Researcher: The target is a pyridoxamine 5'-phosphate oxidase N-terminal domain-containing protein from the Terrabacteria group.

Target sequence: MSRRDQIRMTDEEIRAFLEEQRTLQVATIDHDGYPHLVAMWYVLINDEIAFWTYAKSQKAVNLRRDPRLTCLVEAGQRYDELRGVQVKGKAVMSDDPATVLHLGEAIWERYTGPLNENTRSMVEAQATKRVAIFVKPVEITSWDHRKLGGAY

Starting minibinder: MKKFKKREKEVKKAFKKFRRVLEKFFDEKETKRYLGAFEEAVEKVLKKGASEEDVKDFVERADKIIAFLAN

Modelled complex:
């Protein structure tokens, strides 16, 4: 078994890792071919990465032109603790009001806390300015150095 | 006493930052409504003699809302 195979996560481990971590690095393709890279909050919808963003943001502009994106979630400060999941995918963008609102509410609850009348109103106001992005995977790469068993 | 006064100052500083951010993203009516709810929560914390954990929790909640709006 190769070292690459040894450290690869199972599908269950990938899902658990993505549910555990909090920050998504999102790379989209600028008009000049350079990557535009930003940190985003995200949720899993049907085990796939989803986030929302301002409709006029650079990443939204980029994705309307070219739907390809690469997402990265990683953790660890020491080599033997490094974990990561990279998703190369294509964005499916939605401006449907109900879809955008539901995604915004899910993100609020994951990162900020339970909704109440005031915070739901806040999310609703934000939803009128944003679009939903659903990441459809093309290729998933993963690593968990904790599986090395001290061989590092 | 110094610790209590420092904690109260930190809460007030976070509240001012939060107000400034809300004013960027919401109109005056919405800002007033959201600040009113947040201010009520702040007053409860200060009345009970805010612990270091209470101050941390308050600042973190405000920062999370700020991050949500900016994200």

Modeller: Every structure and effect here is computed, not measured.

Researcher: Step 1 changes the binder by F15→V/Y34→F/N71→Q. Good idea or bad idea for predicted binding?

Modeller: Neither, really. Predicted binding holds steady. Position 15 has no lasting target contact. In the second helix, F34 lacks the hydroxyl and loses the hydrogen bond to target S121 and contact with N118, but stays against M122. At the binder's tail, Q71 keeps a hydrogen bond to target W41 and trades M40 contact for a bond to R130. The starting design remains the template, our best so far.

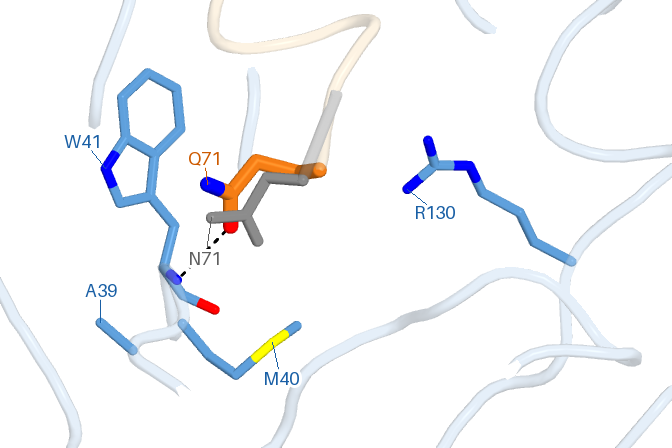
N71→Q beside target M40, W41 and R130, with the old side chain gray, the new one orange and target residues blue. Here and below, any dashes link polar atoms that lie close in one sampled model; the text follows the consensus of the predictions, so the two can differ.

Researcher: Quick check on R33→L/I65→F/N71→D: gain, loss or wash?

Modeller: A large predicted loss, with no reliable placement of the binder. Leucine cannot reproduce R33's salt bridge to target E117, and phenylalanine may crowd the space I65 fills against target W108 and M122. D71 also adds a negative charge. Any of these could contribute.

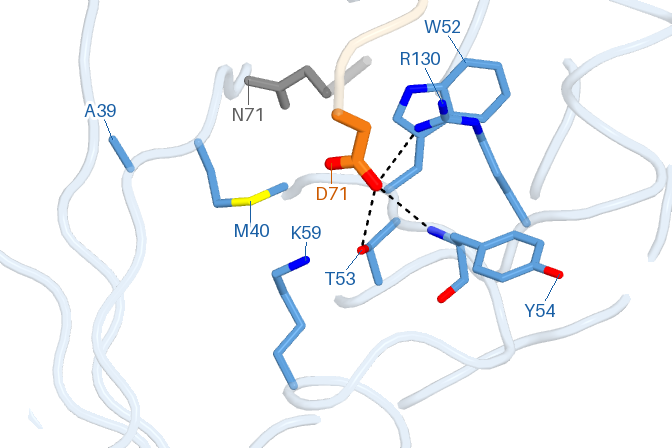
N71→D near target M40, Y54, K59 and R130.

Researcher: If we make L22→K/F25→M, do we lose predicted affinity?

Modeller: Yes, it falls sharply, and the binding position becomes uncertain. Both sit in the first helix. K22 puts a charge where leucine grazes the hydrophobic target M122, and M25 removes the ring resting on target Y54. Their effects can't be separated.

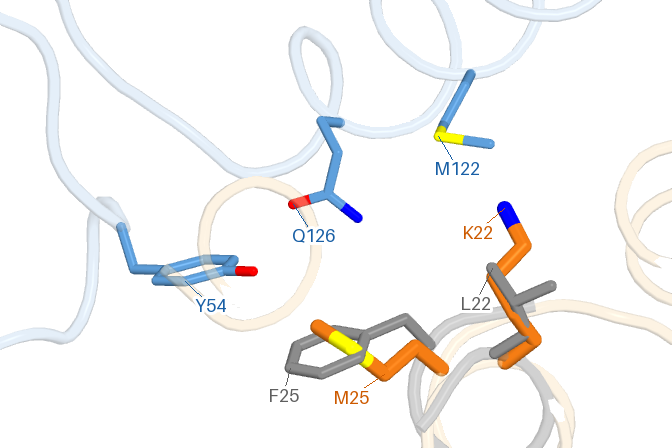
L22→K/F25→M laid onto the template's pose, with target Y54, M122 and Q126.

Researcher: Tell me plainly whether E30→D/F68→Y/L69→A helps or harms in the prediction.

Modeller: It harms badly, leaving no dependable pose. E30 only brushes target A125, but F68, in the third helix, sits among target W41, W52, I107, W108 and V123. That hydrophobic pocket probably has little use for a hydroxyl. Alanine also removes the bulk L69 lays against target M122 and Q126.

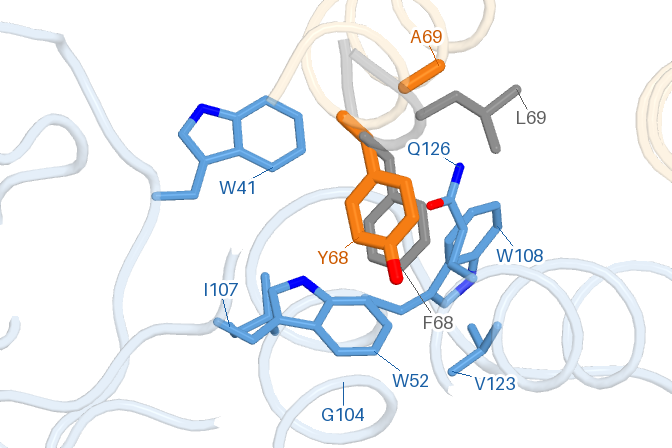
F68→Y/L69→A among target W41, W52, I107, W108, V123 and Q126.

Researcher: R33→K/A37→L/L69→Q: good idea or bad?

Modeller: Bad idea; predicted binding drops steeply, and the model cannot settle on a placement. Lysine keeps the charge but lacks the branched group arginine offers target E117, N118 and S121. L37 adds bulk near target N118, and Q69 makes a hydrophobic contact polar, which may be costly.

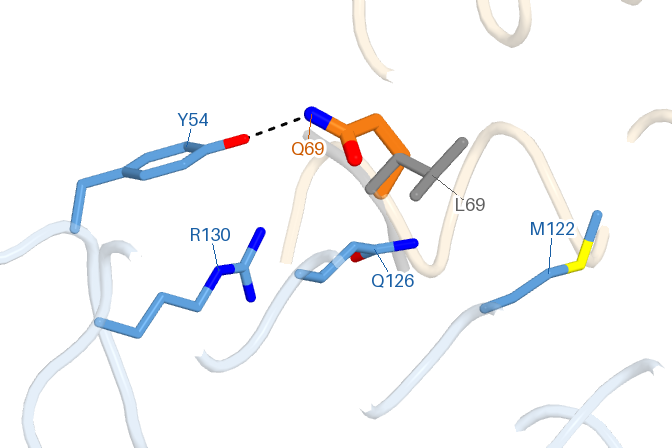
L69→Q with target Y54, M122, Q126 and R130.

Researcher: Y34→L/I65→L: gain, loss or wash?

Modeller: A heavy predicted loss, with the docking unresolved. L34 removes the ring lying across target S121 and M122, while L65 moves a branch in the side chain facing target W108. Both stay hydrophobic, so shape probably matters.

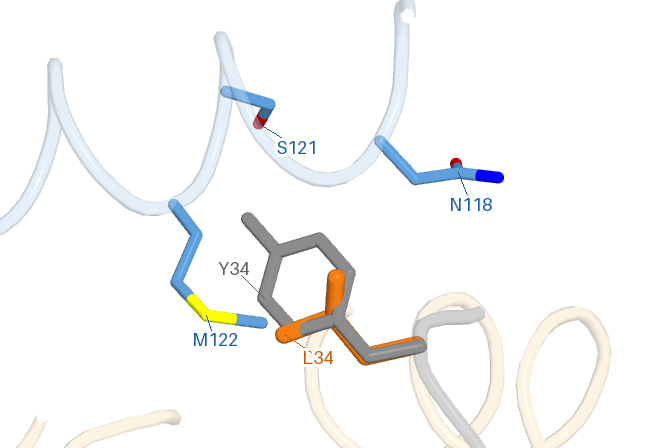
Y34→L laid onto the template's pose, with target N118, S121 and M122.

Researcher: Does F25→E/N71→M cost us predicted affinity?

Modeller: No, we gain it. E25 replaces ring contact on target Y54 with hydrogen bonds to Y54 and Q126, and its backbone bonds to target K129. This patch seems to welcome a polar partner. M71 still rests on target M40 and W41, exchanging the bond to W41 for one from its own backbone to R130. The pair becomes the template.

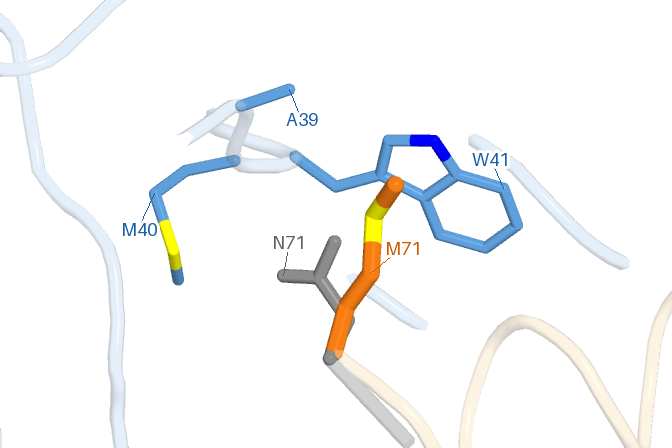
N71→M beside target A39, M40 and W41.

Researcher: Does R33→K/Y34→F/K64→R help or harm?

Modeller: It harms, by the prediction. R64 adds a hydrogen bond to the backbone of target Y111, but K33 loses the links to target E117 and N118, and F34 gives up tyrosine's hydrogen bonds. Since Y34→F was tolerated in step 1, I suspect K33, though nothing isolates it.

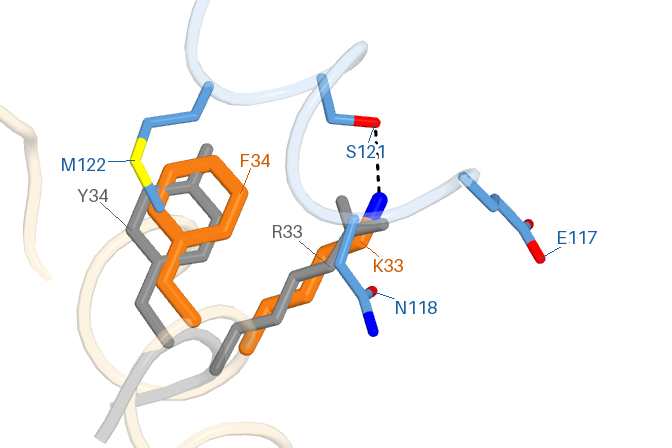
R33→K/Y34→F with target E117, N118, S121 and M122.

Researcher: Good idea or bad to make R33→A/A37→R/L69→K?

Modeller: Bad idea; expected binding falls a long way, and no trustworthy pose emerges. A33 cannot pair with target E117, and R37 puts a long side chain near N118. K69 brings positive charge close to target R130, which may repel it.

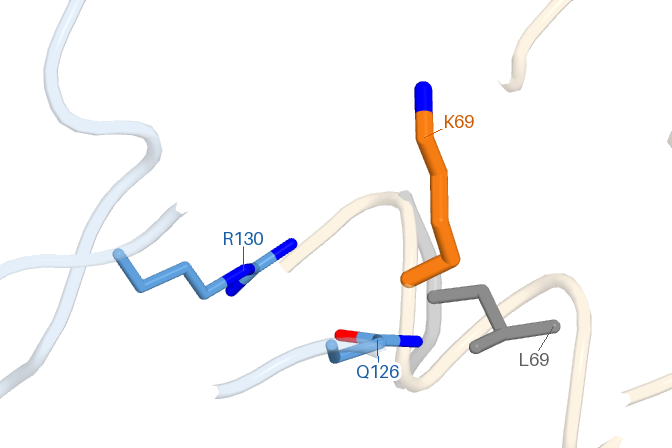
L69→K near target Q126 and R130.

Researcher: Y34→F/A67→V/M71→Q: gain, loss or wash?

Modeller: A predicted gain. V67 offers more hydrophobic surface to target W41. Q71 hydrogen bonds to the backbone of W41, and its own backbone bonds to target T53. F34 stays on target S121 and M122 without a hydroxyl. The substitutions at 34 and 71 appeared in the neutral step 1, so valine or the changed background may make the difference. All three enter the template.

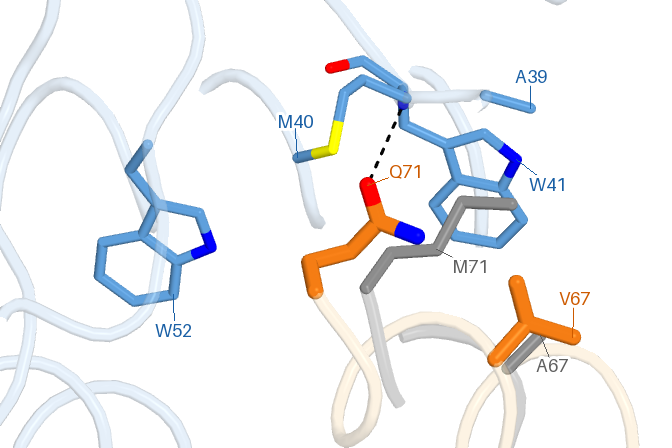
A67→V/M71→Q with target M40, W41 and W52.

Researcher: With L22→F/I65→L/L69→E, do we lose predicted affinity?

Modeller: Yes, a great deal, and the binder has no convincing placement. F22 adds bulk near target M122, L65 reshapes the contact with target W108, and E69 puts a charge against M122 and Q126. With alanine, glutamine and both charges all appearing in large losses, position 69 plausibly needs leucine's hydrophobic bulk.

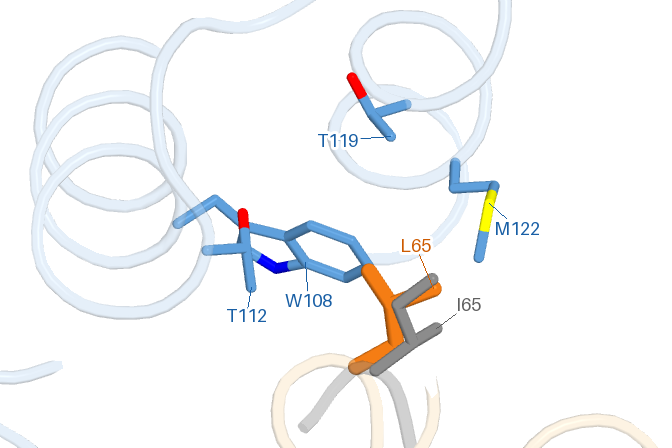
I65→L with target W108, T112, T119 and M122.

Researcher: Plainly, does K64→Q/V67→N/Q71→M help or harm?

Modeller: It harms predicted binding severely. Q64 still touches target T112 but has no charge, and N67 presents a polar amide to the ring of target W41. M71 loses the hydrogen bonds to target W41 and T53, while binder L69 slips off target M122. Methionine was part of step 7's gain, so 64 and 67 are likelier causes.

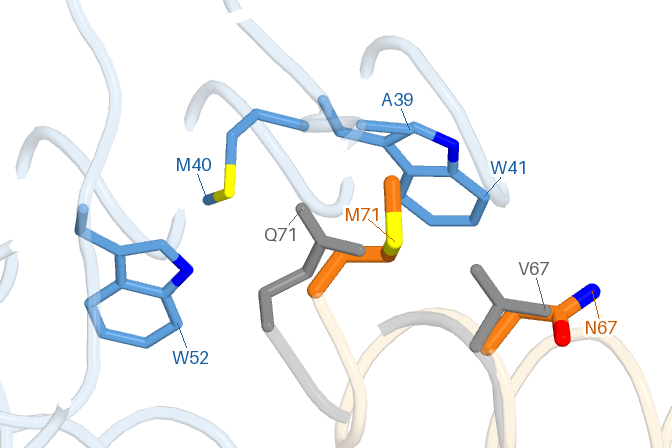
V67→N/Q71→M with target M40, W41 and W52.

Researcher: K64→H/I65→L: good idea or bad?

Modeller: Bad idea; modelled binding drops sharply. H64 trades contact with target T112 for a hydrogen bond to the backbone of Y111, and L65 still meets target W108. Those contacts don't explain so large a fall, though every variant carrying L65 has fared poorly.

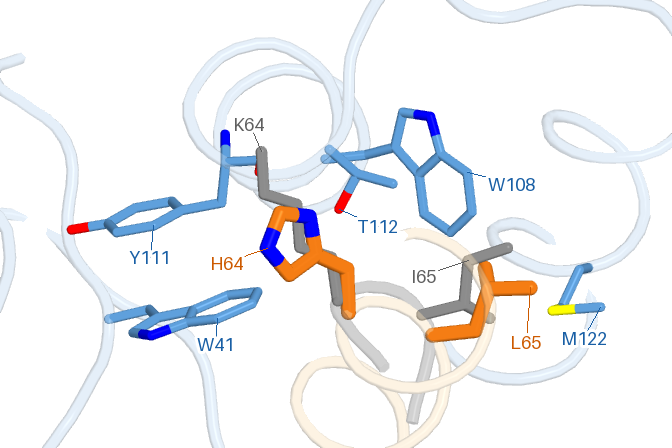
K64→H/I65→L with target W108, Y111 and T112.

Researcher: Gain, loss or wash for I65→L/F68→V/Q71→E?

Modeller: A large predicted loss. V68 no longer reaches target W41, W52, I107 or V123, lying instead against W108, Y111 and T112. E71 keeps only its contact with target M40. L65 touches target W108 and T112, and binder L69 leaves target M122, Q126 and R130 for W108. The helix appears to shift without a ring filling the pocket.

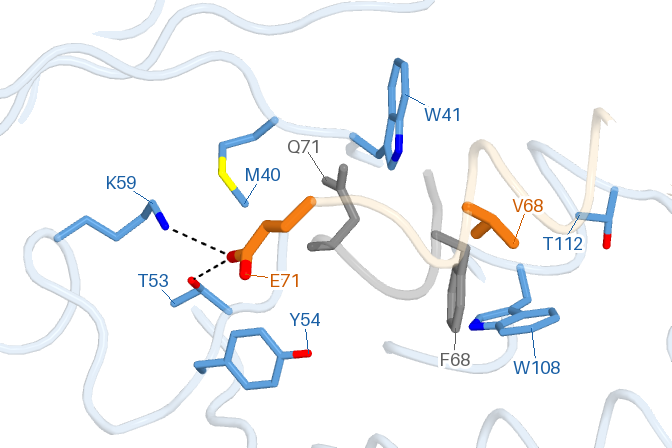
F68→V/Q71→E with target M40, W41, T53, W108 and T112.

Researcher: If we make F18→V/E25→Q, is predicted affinity lost?

Modeller: No, it is about the same, and the template stays. Position 18 has no consistent target contact. In this template E25 only skims target Q126, K129 and R130, and Q25 still skims Q126 and R130, so the negative charge seems dispensable.

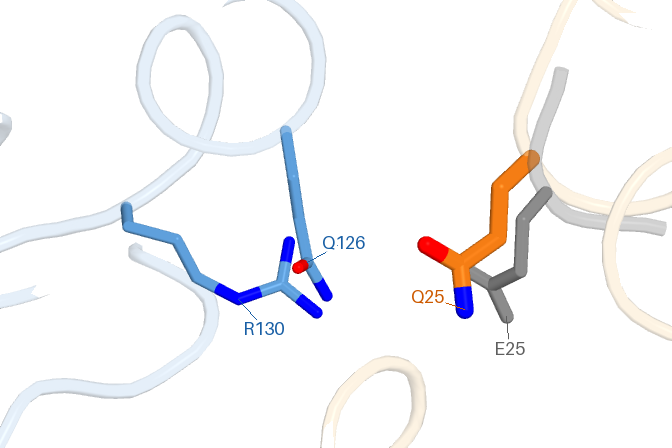
E25→Q near target Q126 and R130.

Researcher: Does E25→W/I65→N/F68→L help or harm?

Modeller: It harms greatly in the prediction, leaving the pose undetermined. W25 puts a bulky ring at the polar edge, N65 turns the contact with target W108 polar, and L68 takes the ring out of the pocket. The latter two probably weaken the same hydrophobic patch.

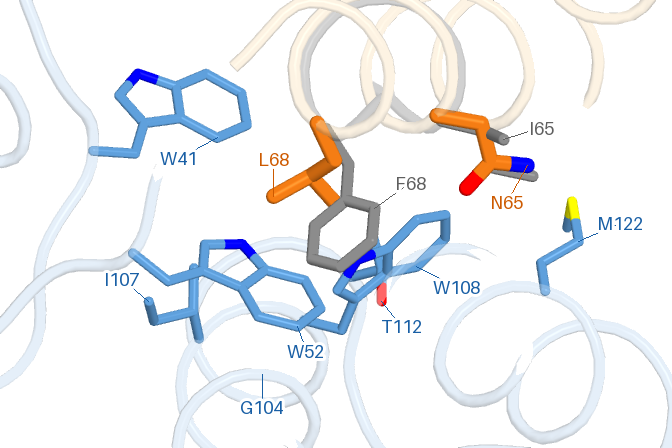
I65→N/F68→L with target W52, I107, W108 and M122.

Researcher: A37→P/A41→E/K64→R: good idea or bad?

Modeller: Good idea; predicted affinity rises greatly, and all three are kept. P37 rests on target N118, while binder E41 makes no stable target contact. R64 holds target T112 and bonds to the backbone of Y111, as it did in step 8's loss, so that bond alone is insufficient.

Binder L22 and F38 now meet target M122, and F34's backbone bonds to target N118. Meanwhile R33 loses target S121, F68 loses W41 and L69 loses M122. Proline may bend the second helix into a closer fit, but that is an inference from a combined change.

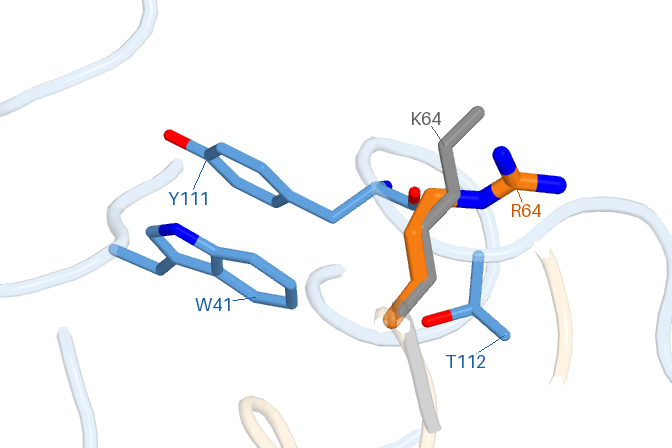
K64→R with target W41, Y111 and T112.

Researcher: Which design comes out best overall?

Modeller: That one, carrying F25→E/Y34→F/A37→P/A41→E/K64→R/A67→V/N71→Q. It is predicted to bind far better than the start, with a confidently modelled interface.

Its sequence is: MKKFKKREKEVKKAFKKFRRVLEKEFDEKETKRFLGPFEEEVEKVLKKGASEEDVKDFVERADRIIVFLAQ

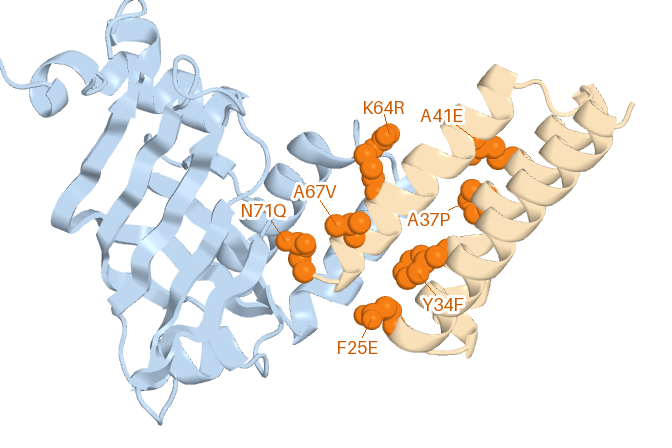
The final complex, with the target pale blue, the binder pale orange and side chains that differ from the start as orange spheres.

Researcher: So what does this target want from a binder?

Modeller: The predictions favor a closely fitted hydrophobic third helix: F68 in the pocket of target W52, I107, W108 and V123, I65 against W108, V67 against W41, and L69 against Q126. Binder L22, F34 and F38 cover target M122, with F26 on A125 and P37 on N118. Position 34 seems to need a ring, but no hydroxyl.

Around the edges, they favor glutamate or glutamine at 25 near target Q126, R64 reaching target Y111, and Q71 bonding to the target backbone around W41 and T53. Replacing R33 always accompanied losses, although it makes no firm contact in the final model.

They disfavor replacing I65, F68 or L69, even with similar residues at 65 and 68, as well as a polar residue at 67, long side chains at 37 and acids at 71. Every substitution came with others, so these preferences remain inferences.